# Nanobody variants against an archaeal DUF167 protein

The target is a DUF167 domain-containing protein from a Candidatus Woesearchaeota archaeon.

Target sequence: MIKVRAKPNSSENSIHFDSENDIYIVKVKAVPDKNKANDAIIKLLSKHFGKKCKIKSGLTSKDKLIEFIEQ

Starting nanobody, numbered sequentially: QVQLVESGGGLVQAGGSLRLSCAASGSLSEFNIVGWYRQAPGKQREVVATSTDVDIIRYADSVKGRFTISRDNDKNTVDLQMNNLKPEDTADYYCRASILFLNRPPLKYWGQGTQVTVSS

All structures and outcomes here are model predictions, untested by experiment.

## 1. Position 32

Mutating the binder's asparagine 32 to aspartate is predicted to impair binding severely, so the starting sequence remains the baseline. Either side chain at this CDR1 position only grazes target Met1, but binder Leu100 loses its packing against that methionine. These small shifts do not readily explain so large a penalty.

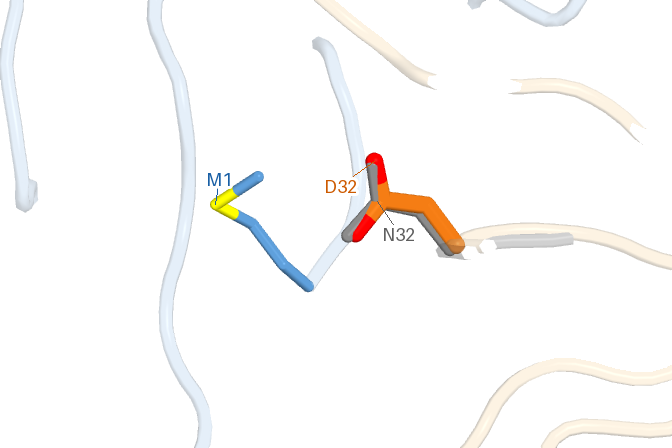
Asparagine 32 to aspartate near target Met1, with the old side chain gray, the new one orange and the target blue. These views use one predicted model apiece and draw its polar contacts as dashes; a bond that most other predictions lack is treated as absent in the text.

## 2. Positions 58, 96 and 102

The binder mutations arginine 58 to isoleucine, arginine 96 to asparagine and leucine 102 to glutamate are together predicted to be very damaging. The variant cannot be placed reliably on the target.

In the baseline, CDR2 Arg58 rests against target Phe17 and Tyr24. In CDR3, Arg96 forms a salt bridge with target Asp22 and a hydrogen bond to the target's Ser19 backbone, while Leu102 covers target Ser57, Gly58, Asp63, Lys64 and Leu65. Disturbing any of these sites could be responsible.

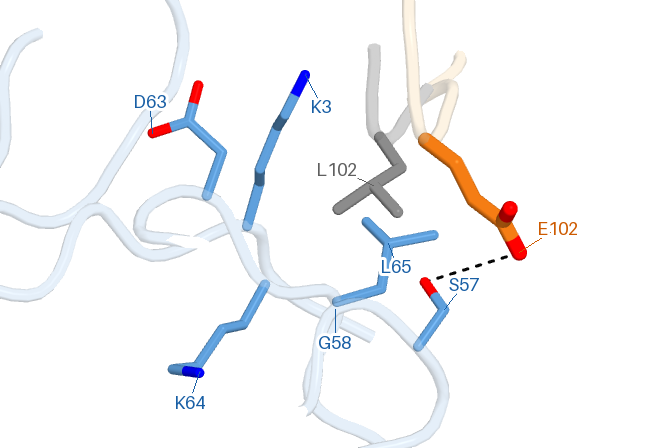
Leucine 102 to glutamate, with target Lys3, Ser57, Gly58 and Asp63 through Leu65.

## 3. Position 102

With only leucine 102 to histidine, the nanobody is expected to be a weaker binder. Histidine gains a hydrogen bond to target Ser57 but gives up leucine's contact with target Asp63 and its backbone hydrogen bond to target Lys3. Binder Leu100 also leaves target Met1. The flat, polar ring probably seats the loop less well than leucine does.

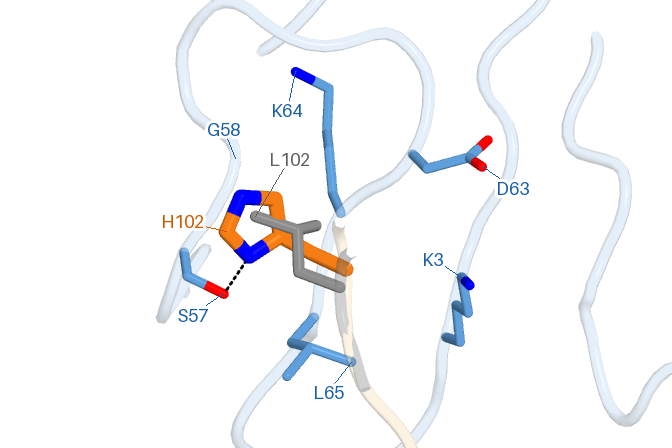
Leucine 102 to histidine, among target residues including Lys3, Ser57 and Asp63.

## 4. Positions 53, 101 and 106

A variant combining aspartate 53 to isoleucine in CDR2 with phenylalanine 101 to tryptophan and proline 106 to arginine in CDR3 is far inferior by the score. No dependable binding geometry emerges. Previously, binder Asp53 hydrogen-bonds to the target's Met1 backbone, the binder's Phe101 backbone bonds to target Lys3, and Pro106 skims target Asn21 and Asp22. A lost polar bond, added bulk or a looser loop could each contribute.

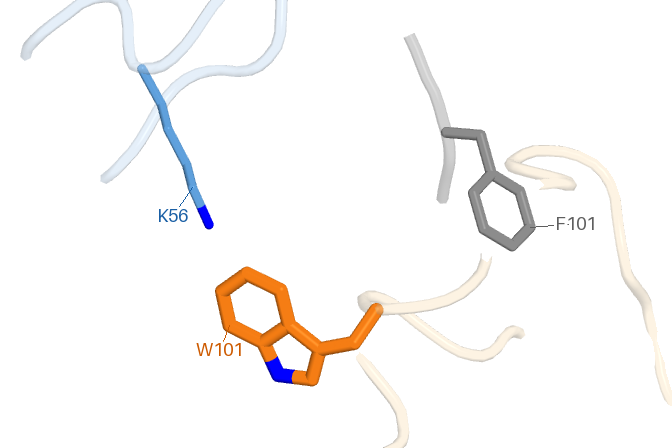
Phenylalanine 101 to tryptophan, overlaid on the baseline pose near target Lys56.

## 5. Position 108

Changing lysine 108 to glutamine in CDR3 is predicted to improve binding, and this variant becomes the baseline. Glutamine keeps the hydrogen bond to the backbone of target Glu20 and adds one to target Asp22. Although this patch is acidic, a well-placed neutral amide appears to serve it better than a positive charge.

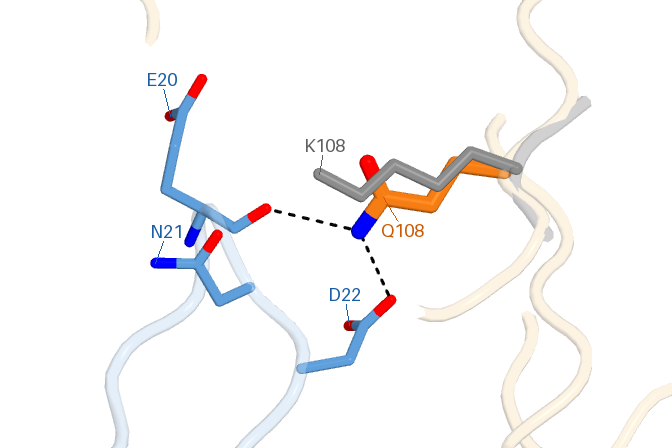
Lysine 108 to glutamine, beside target Glu20, Asn21 and Asp22.

## 6. Position 58

The CDR2 mutation arginine 58 to glutamate is predicted to be advantageous and joins Gln108 in the baseline. Glutamate still lies against target Phe17 and Tyr24 and now hydrogen-bonds to the tyrosine, while binder Thr50 comes into contact with target Phe17. A carboxylate is a good acceptor for a tyrosine hydroxyl, which may explain the gain.

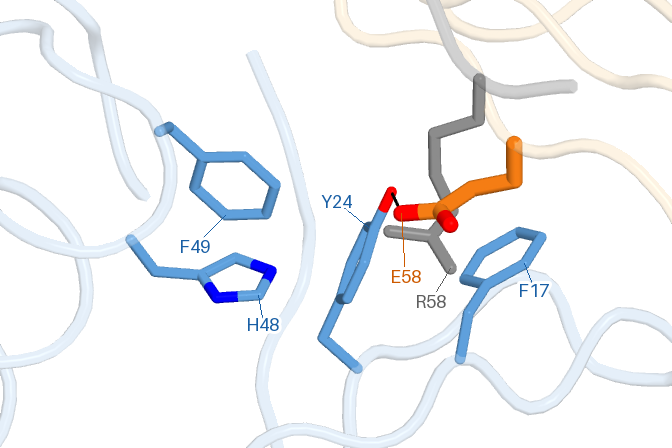
Arginine 58 to glutamate, with target Phe17, Tyr24, His48 and Phe49.

## 7. Positions 96, 100 and 101

Together, arginine 96 to leucine, leucine 100 to glycine and phenylalanine 101 to leucine are predicted to impair binding greatly. The modelled complex is too uncertain to read new contacts from. These CDR3 mutations remove the charge that pairs with target Asp22 and the side chain that covers target Met1 and Ile2. Glycine may also loosen the backbone next to the loop's bonds with target Lys3.

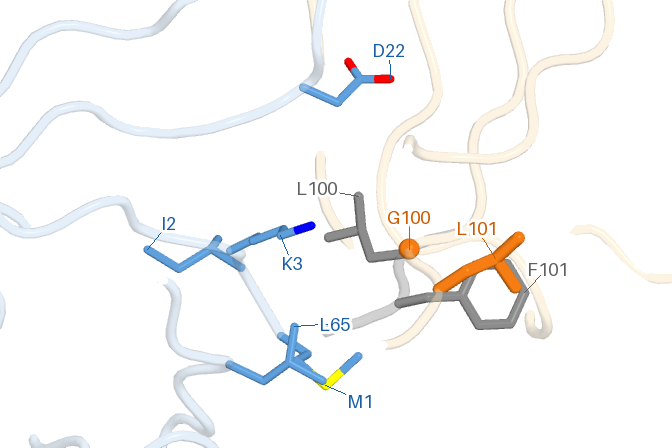
Leucine 100 to glycine and phenylalanine 101 to leucine, overlaid on the baseline pose near target Met1, Ile2 and Lys3.

## 8. Positions 52, 56 and 102

With threonine 52 to isoleucine, isoleucine 56 to alanine and leucine 102 to glutamate, the nanobody is expected to be a much weaker binder. In CDR2, Ile52 gains packing against target Ile2, Tyr24 and Phe49, but the small Ala56 gives up close contact with target Phe49 and Phe68. In CDR3, Glu102 retains only target Ser57 and Leu65 and loses the backbone bond to target Lys3. The losses plausibly outweigh the new packing, though their shares cannot be separated.

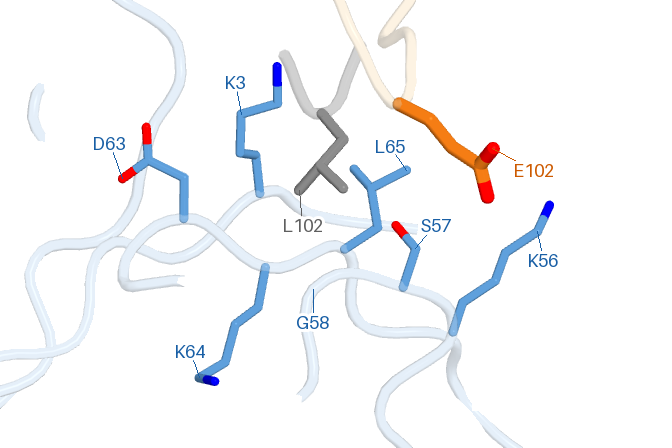
Leucine 102 to glutamate, among target residues including Lys3, Ser57 and Leu65.

## 9. Positions 32, 54 and 98

Mutating asparagine 32 to tryptophan, valine 54 to aspartate and serine 98 to arginine, one in each CDR, is predicted to be highly damaging. Locally, each gains something: Trp32 meets target Met1 and Leu65, Asp54 hydrogen-bonds with target Met1 and Lys51, and Arg98 replaces serine's hydrogen bond to target Asp22 with a salt bridge.

However, binder Ile33 and Thr50 leave target Phe17, and framework Tyr37 loses its bond to target Ser19. The bulkier residues may shift the binder, but the contacts offer no firm explanation.

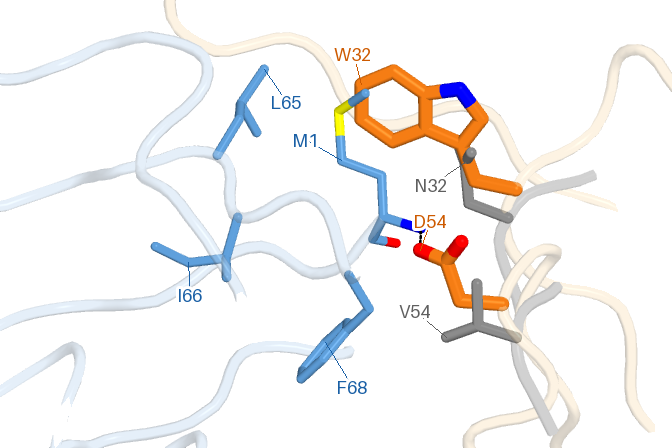
Valine 54 to aspartate and asparagine 32 to tryptophan, with target Met1, Leu65, Ile66 and Phe68.

## 10. Positions 32, 52 and 99

The variant carrying asparagine 32 to aspartate, threonine 52 to proline and isoleucine 99 to lysine is superior by the score, and all three mutations enter the baseline. Where binder Thr52 only brushes target Ile2, proline packs against it and forms a backbone-to-backbone hydrogen bond with target Met1. Binder Asp32 also settles against that methionine, while CDR3 position 99 has no lasting contact before or after.

Binder Asp53 and Asp55 gain salt bridges to target Lys51, although some contacts with target Phe17 and Ser19 lapse. Proline may hold CDR2 in a better shape, but its contribution is not isolated. Asp32, damaging alone in variant 1, is accommodated in this setting.

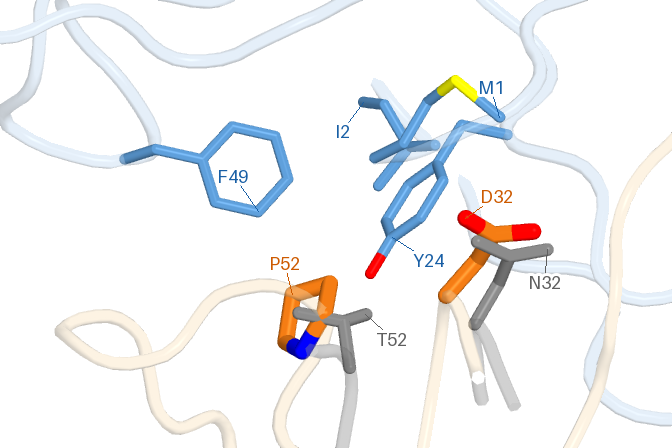
Threonine 52 to proline and asparagine 32 to aspartate, with target Met1, Ile2, Tyr24 and Phe49.

## 11. Positions 96, 100 and 106

In CDR3, arginine 96 to glutamate, leucine 100 to isoleucine and proline 106 to serine are predicted to impair binding sharply, leaving no trustworthy model of the complex. All three original residues contact target Asp22 in the baseline. Reversing the charge at binder position 96 would turn attraction into repulsion, a likely cause, though altered branching and loop flexibility may add to it.

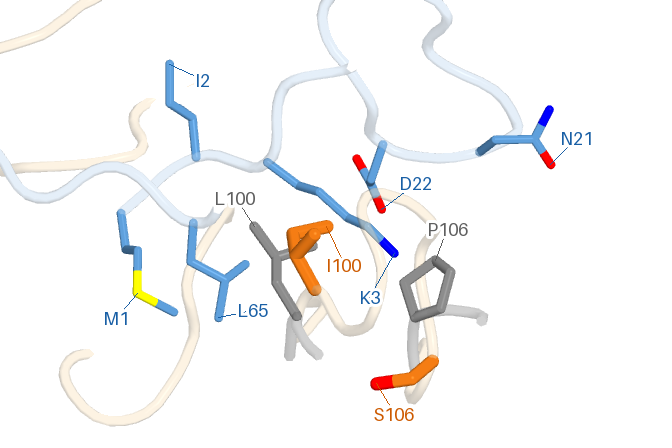
Leucine 100 to isoleucine and proline 106 to serine, overlaid on the baseline pose near target Met1 through Lys3, Asn21 and Asp22.

## 12. Position 104

Changing arginine 104 to glutamine is predicted to be tolerated, with essentially no change, and the baseline keeps arginine. Both residues make only glancing contact with target Lys3, suggesting that this CDR3 side chain contributes little here.

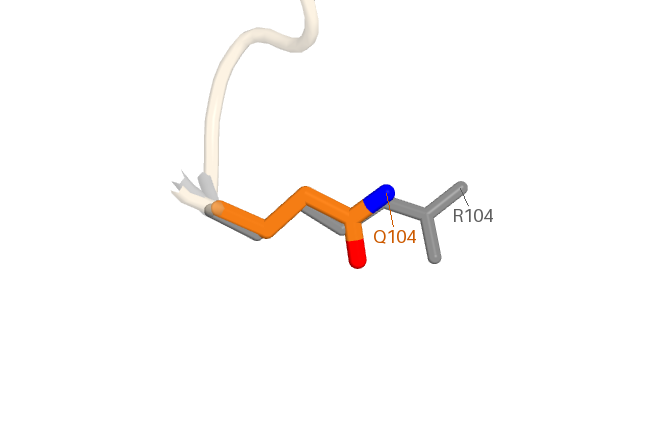
Arginine 104 to glutamine, with no target residue near enough to draw.

## 13. Positions 55, 96 and 102

A nanobody with aspartate 55 to arginine, arginine 96 to leucine and leucine 102 to phenylalanine is expected to be a far weaker binder. Its position on the target is unresolved. The mutations remove the binder's Asp55 and Arg96 salt bridges to target Lys51 and Asp22, respectively, and put a larger ring where leucine fits. Any relief from removing the negative charge near target Glu70 appears insufficient.

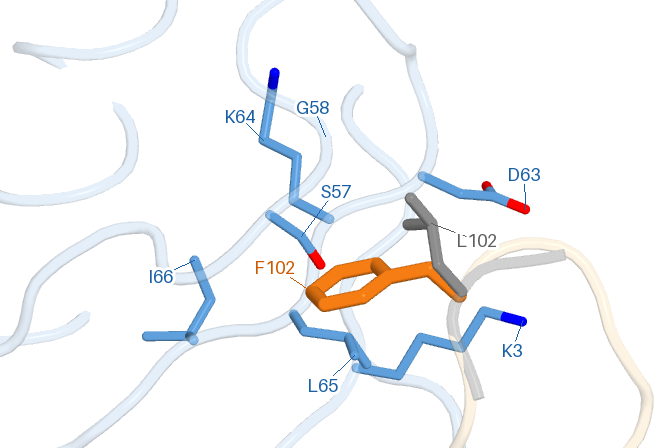
Leucine 102 to phenylalanine, overlaid on the baseline pose near target Lys3, Ser57, Gly58 and Asp63 through Ile66.

## 14. Position 101

The CDR3 mutation phenylalanine 101 to valine is predicted to be damaging. The backbone bond to target Lys3 survives and binder Arg104 gains another, but binder Leu100 loses contact with target Asp22. Since position 101 engages the target through its backbone, the effect may be indirect, with beta-branched valine altering the loop's shape.

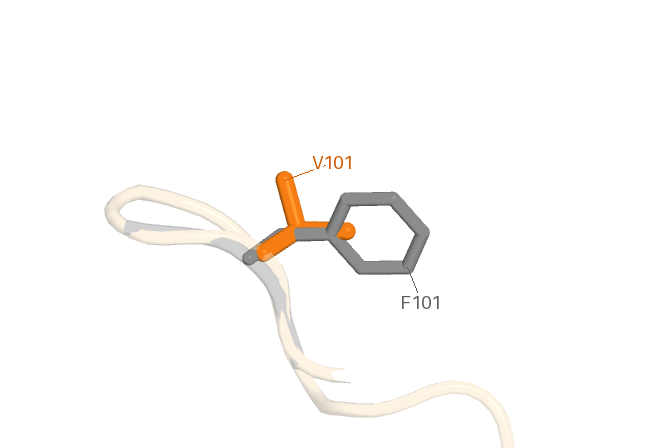
Phenylalanine 101 to valine, with no target residue close enough to show.

## 15. Positions 53, 96 and 100

Combining aspartate 53 to asparagine, arginine 96 to aspartate and leucine 100 to valine gives a binder that is greatly inferior by the score, with no reliable docking arrangement. Asparagine cannot sustain the salt bridge to target Lys51, aspartate would repel target Asp22, and valine has less reach toward the target's N-terminal residues. Every variant replacing binder Arg96 has fared similarly, though always with other mutations present.

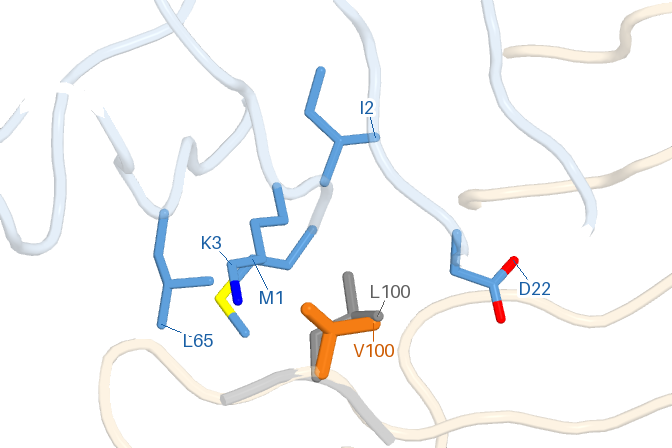
Leucine 100 to valine, overlaid on the baseline pose near target Met1, Ile2, Lys3, Asp22 and Leu65.

## 16. Positions 98, 102 and 106

The CDR3 mutations serine 98 to lysine, leucine 102 to serine and proline 106 to tyrosine are predicted to impair binding heavily. Lys98 forms a salt bridge with target Asp22, but binder Tyr106 and Leu100 no longer pack against that aspartate. Binder Ser102 loses the bond to target Lys3 and scarcely reaches target Ser57 and Leu65. An extra charge pair apparently cannot replace so much packing.

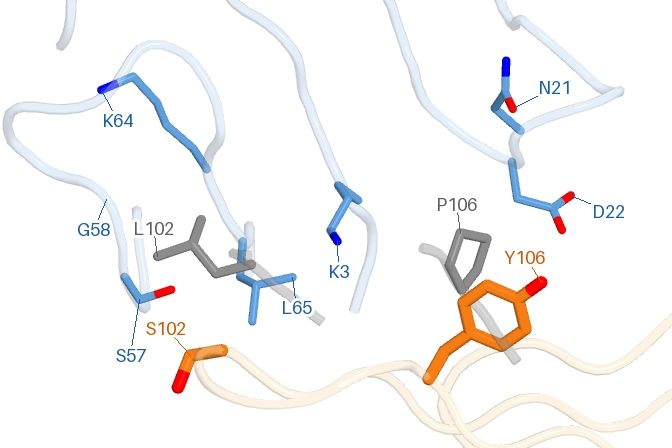
Leucine 102 to serine and proline 106 to tyrosine, among target residues including Lys3, Asp22, Ser57 and Leu65.

## 17. Position 56

Mutating isoleucine 56 to leucine in CDR2 is predicted to be neutral, so the baseline stands. Both isomers contact target Phe49, Lys51 and Phe68, although binder Pro52 loses its packing against target Ile2. This largely aromatic patch seems to accept either aliphatic shape.

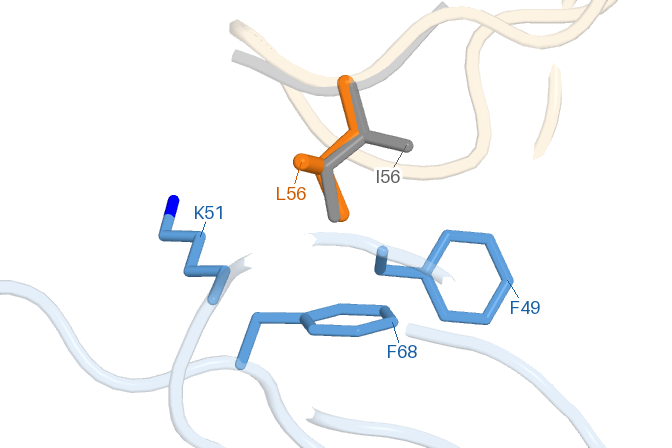
Isoleucine 56 to leucine, against target Phe49, Lys51 and Phe68.

## 18. Position 108

With glutamine 108 to arginine, the nanobody is expected to be a weaker binder, and glutamine stays. Arginine preserves the bond to the target's Glu20 backbone but loses the one to target Asp22, and binder Leu100 and Pro106 also withdraw from that aspartate. As with the original lysine, positive charge seems less useful here than the amide's geometry.

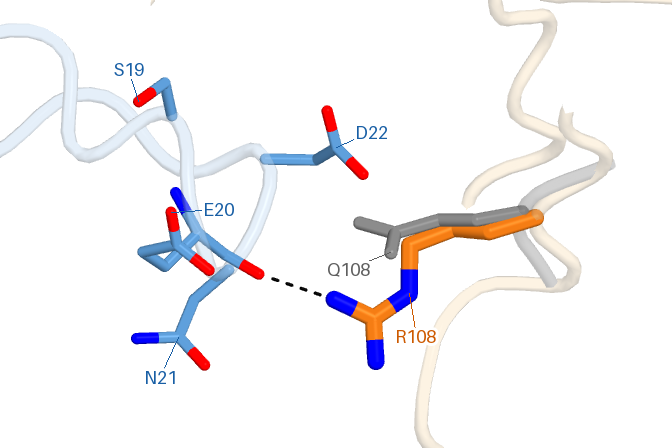
Glutamine 108 to arginine, beside target Ser19 through Asp22.

## The final design and what the target favors

The best design is variant 10, which is far superior to the start by the score and has a confidently predicted interface. It carries asparagine 32 to aspartate, threonine 52 to proline, arginine 58 to glutamate, isoleucine 99 to lysine and lysine 108 to glutamine.

Final sequence: QVQLVESGGGLVQAGGSLRLSCAASGSLSEFDIVGWYRQAPGKQREVVATSPDVDIIEYADSVKGRFTISRDNDKNTVDLQMNNLKPEDTADYYCRASKLFLNRPPLQYWGQGTQVTVSS

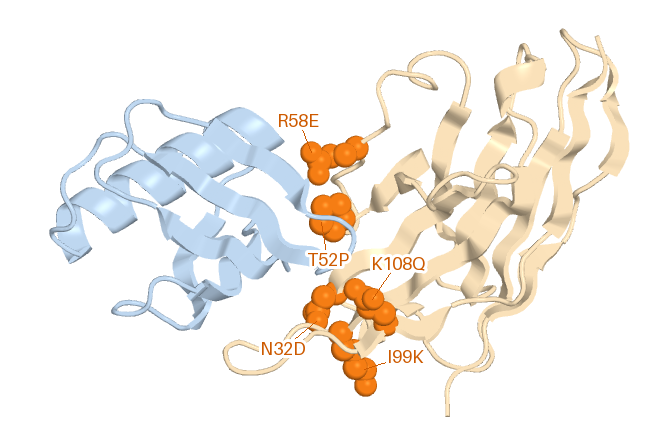
The final complex, with the target pale blue, the binder pale orange and side chains that differ from the start as orange spheres.

The predictions favor a CDR3 that surrounds target Asp22 with a positive Arg96 and the neutral hydrogen bonders Ser98 and Gln108. They also favor leucine at binder position 100, over the target's N-terminus, and at 102, against target Ser57, Gly58 and Asp63 through Leu65. Between them, phenylalanine is preferred to valine, and the loop's backbone bonds to target Lys3.

In CDR2, the models favor glutamate at 58 as a partner for target Tyr24 and His48, and isoleucine or leucine at 56 against target Phe49 and Phe68. The best design also sets Pro52 against target Met1 and Ile2, and the acidic Asp53 and Asp55 beside target Lys51, though these features are not tested individually.

On the binder, the predictions argue against histidine at 102 and lysine or arginine at 108. On the weaker evidence of combined mutations, they also discourage replacing Arg96 or Leu100, other substitutions for Leu102, and long basic side chains at 98, even when these add a salt bridge.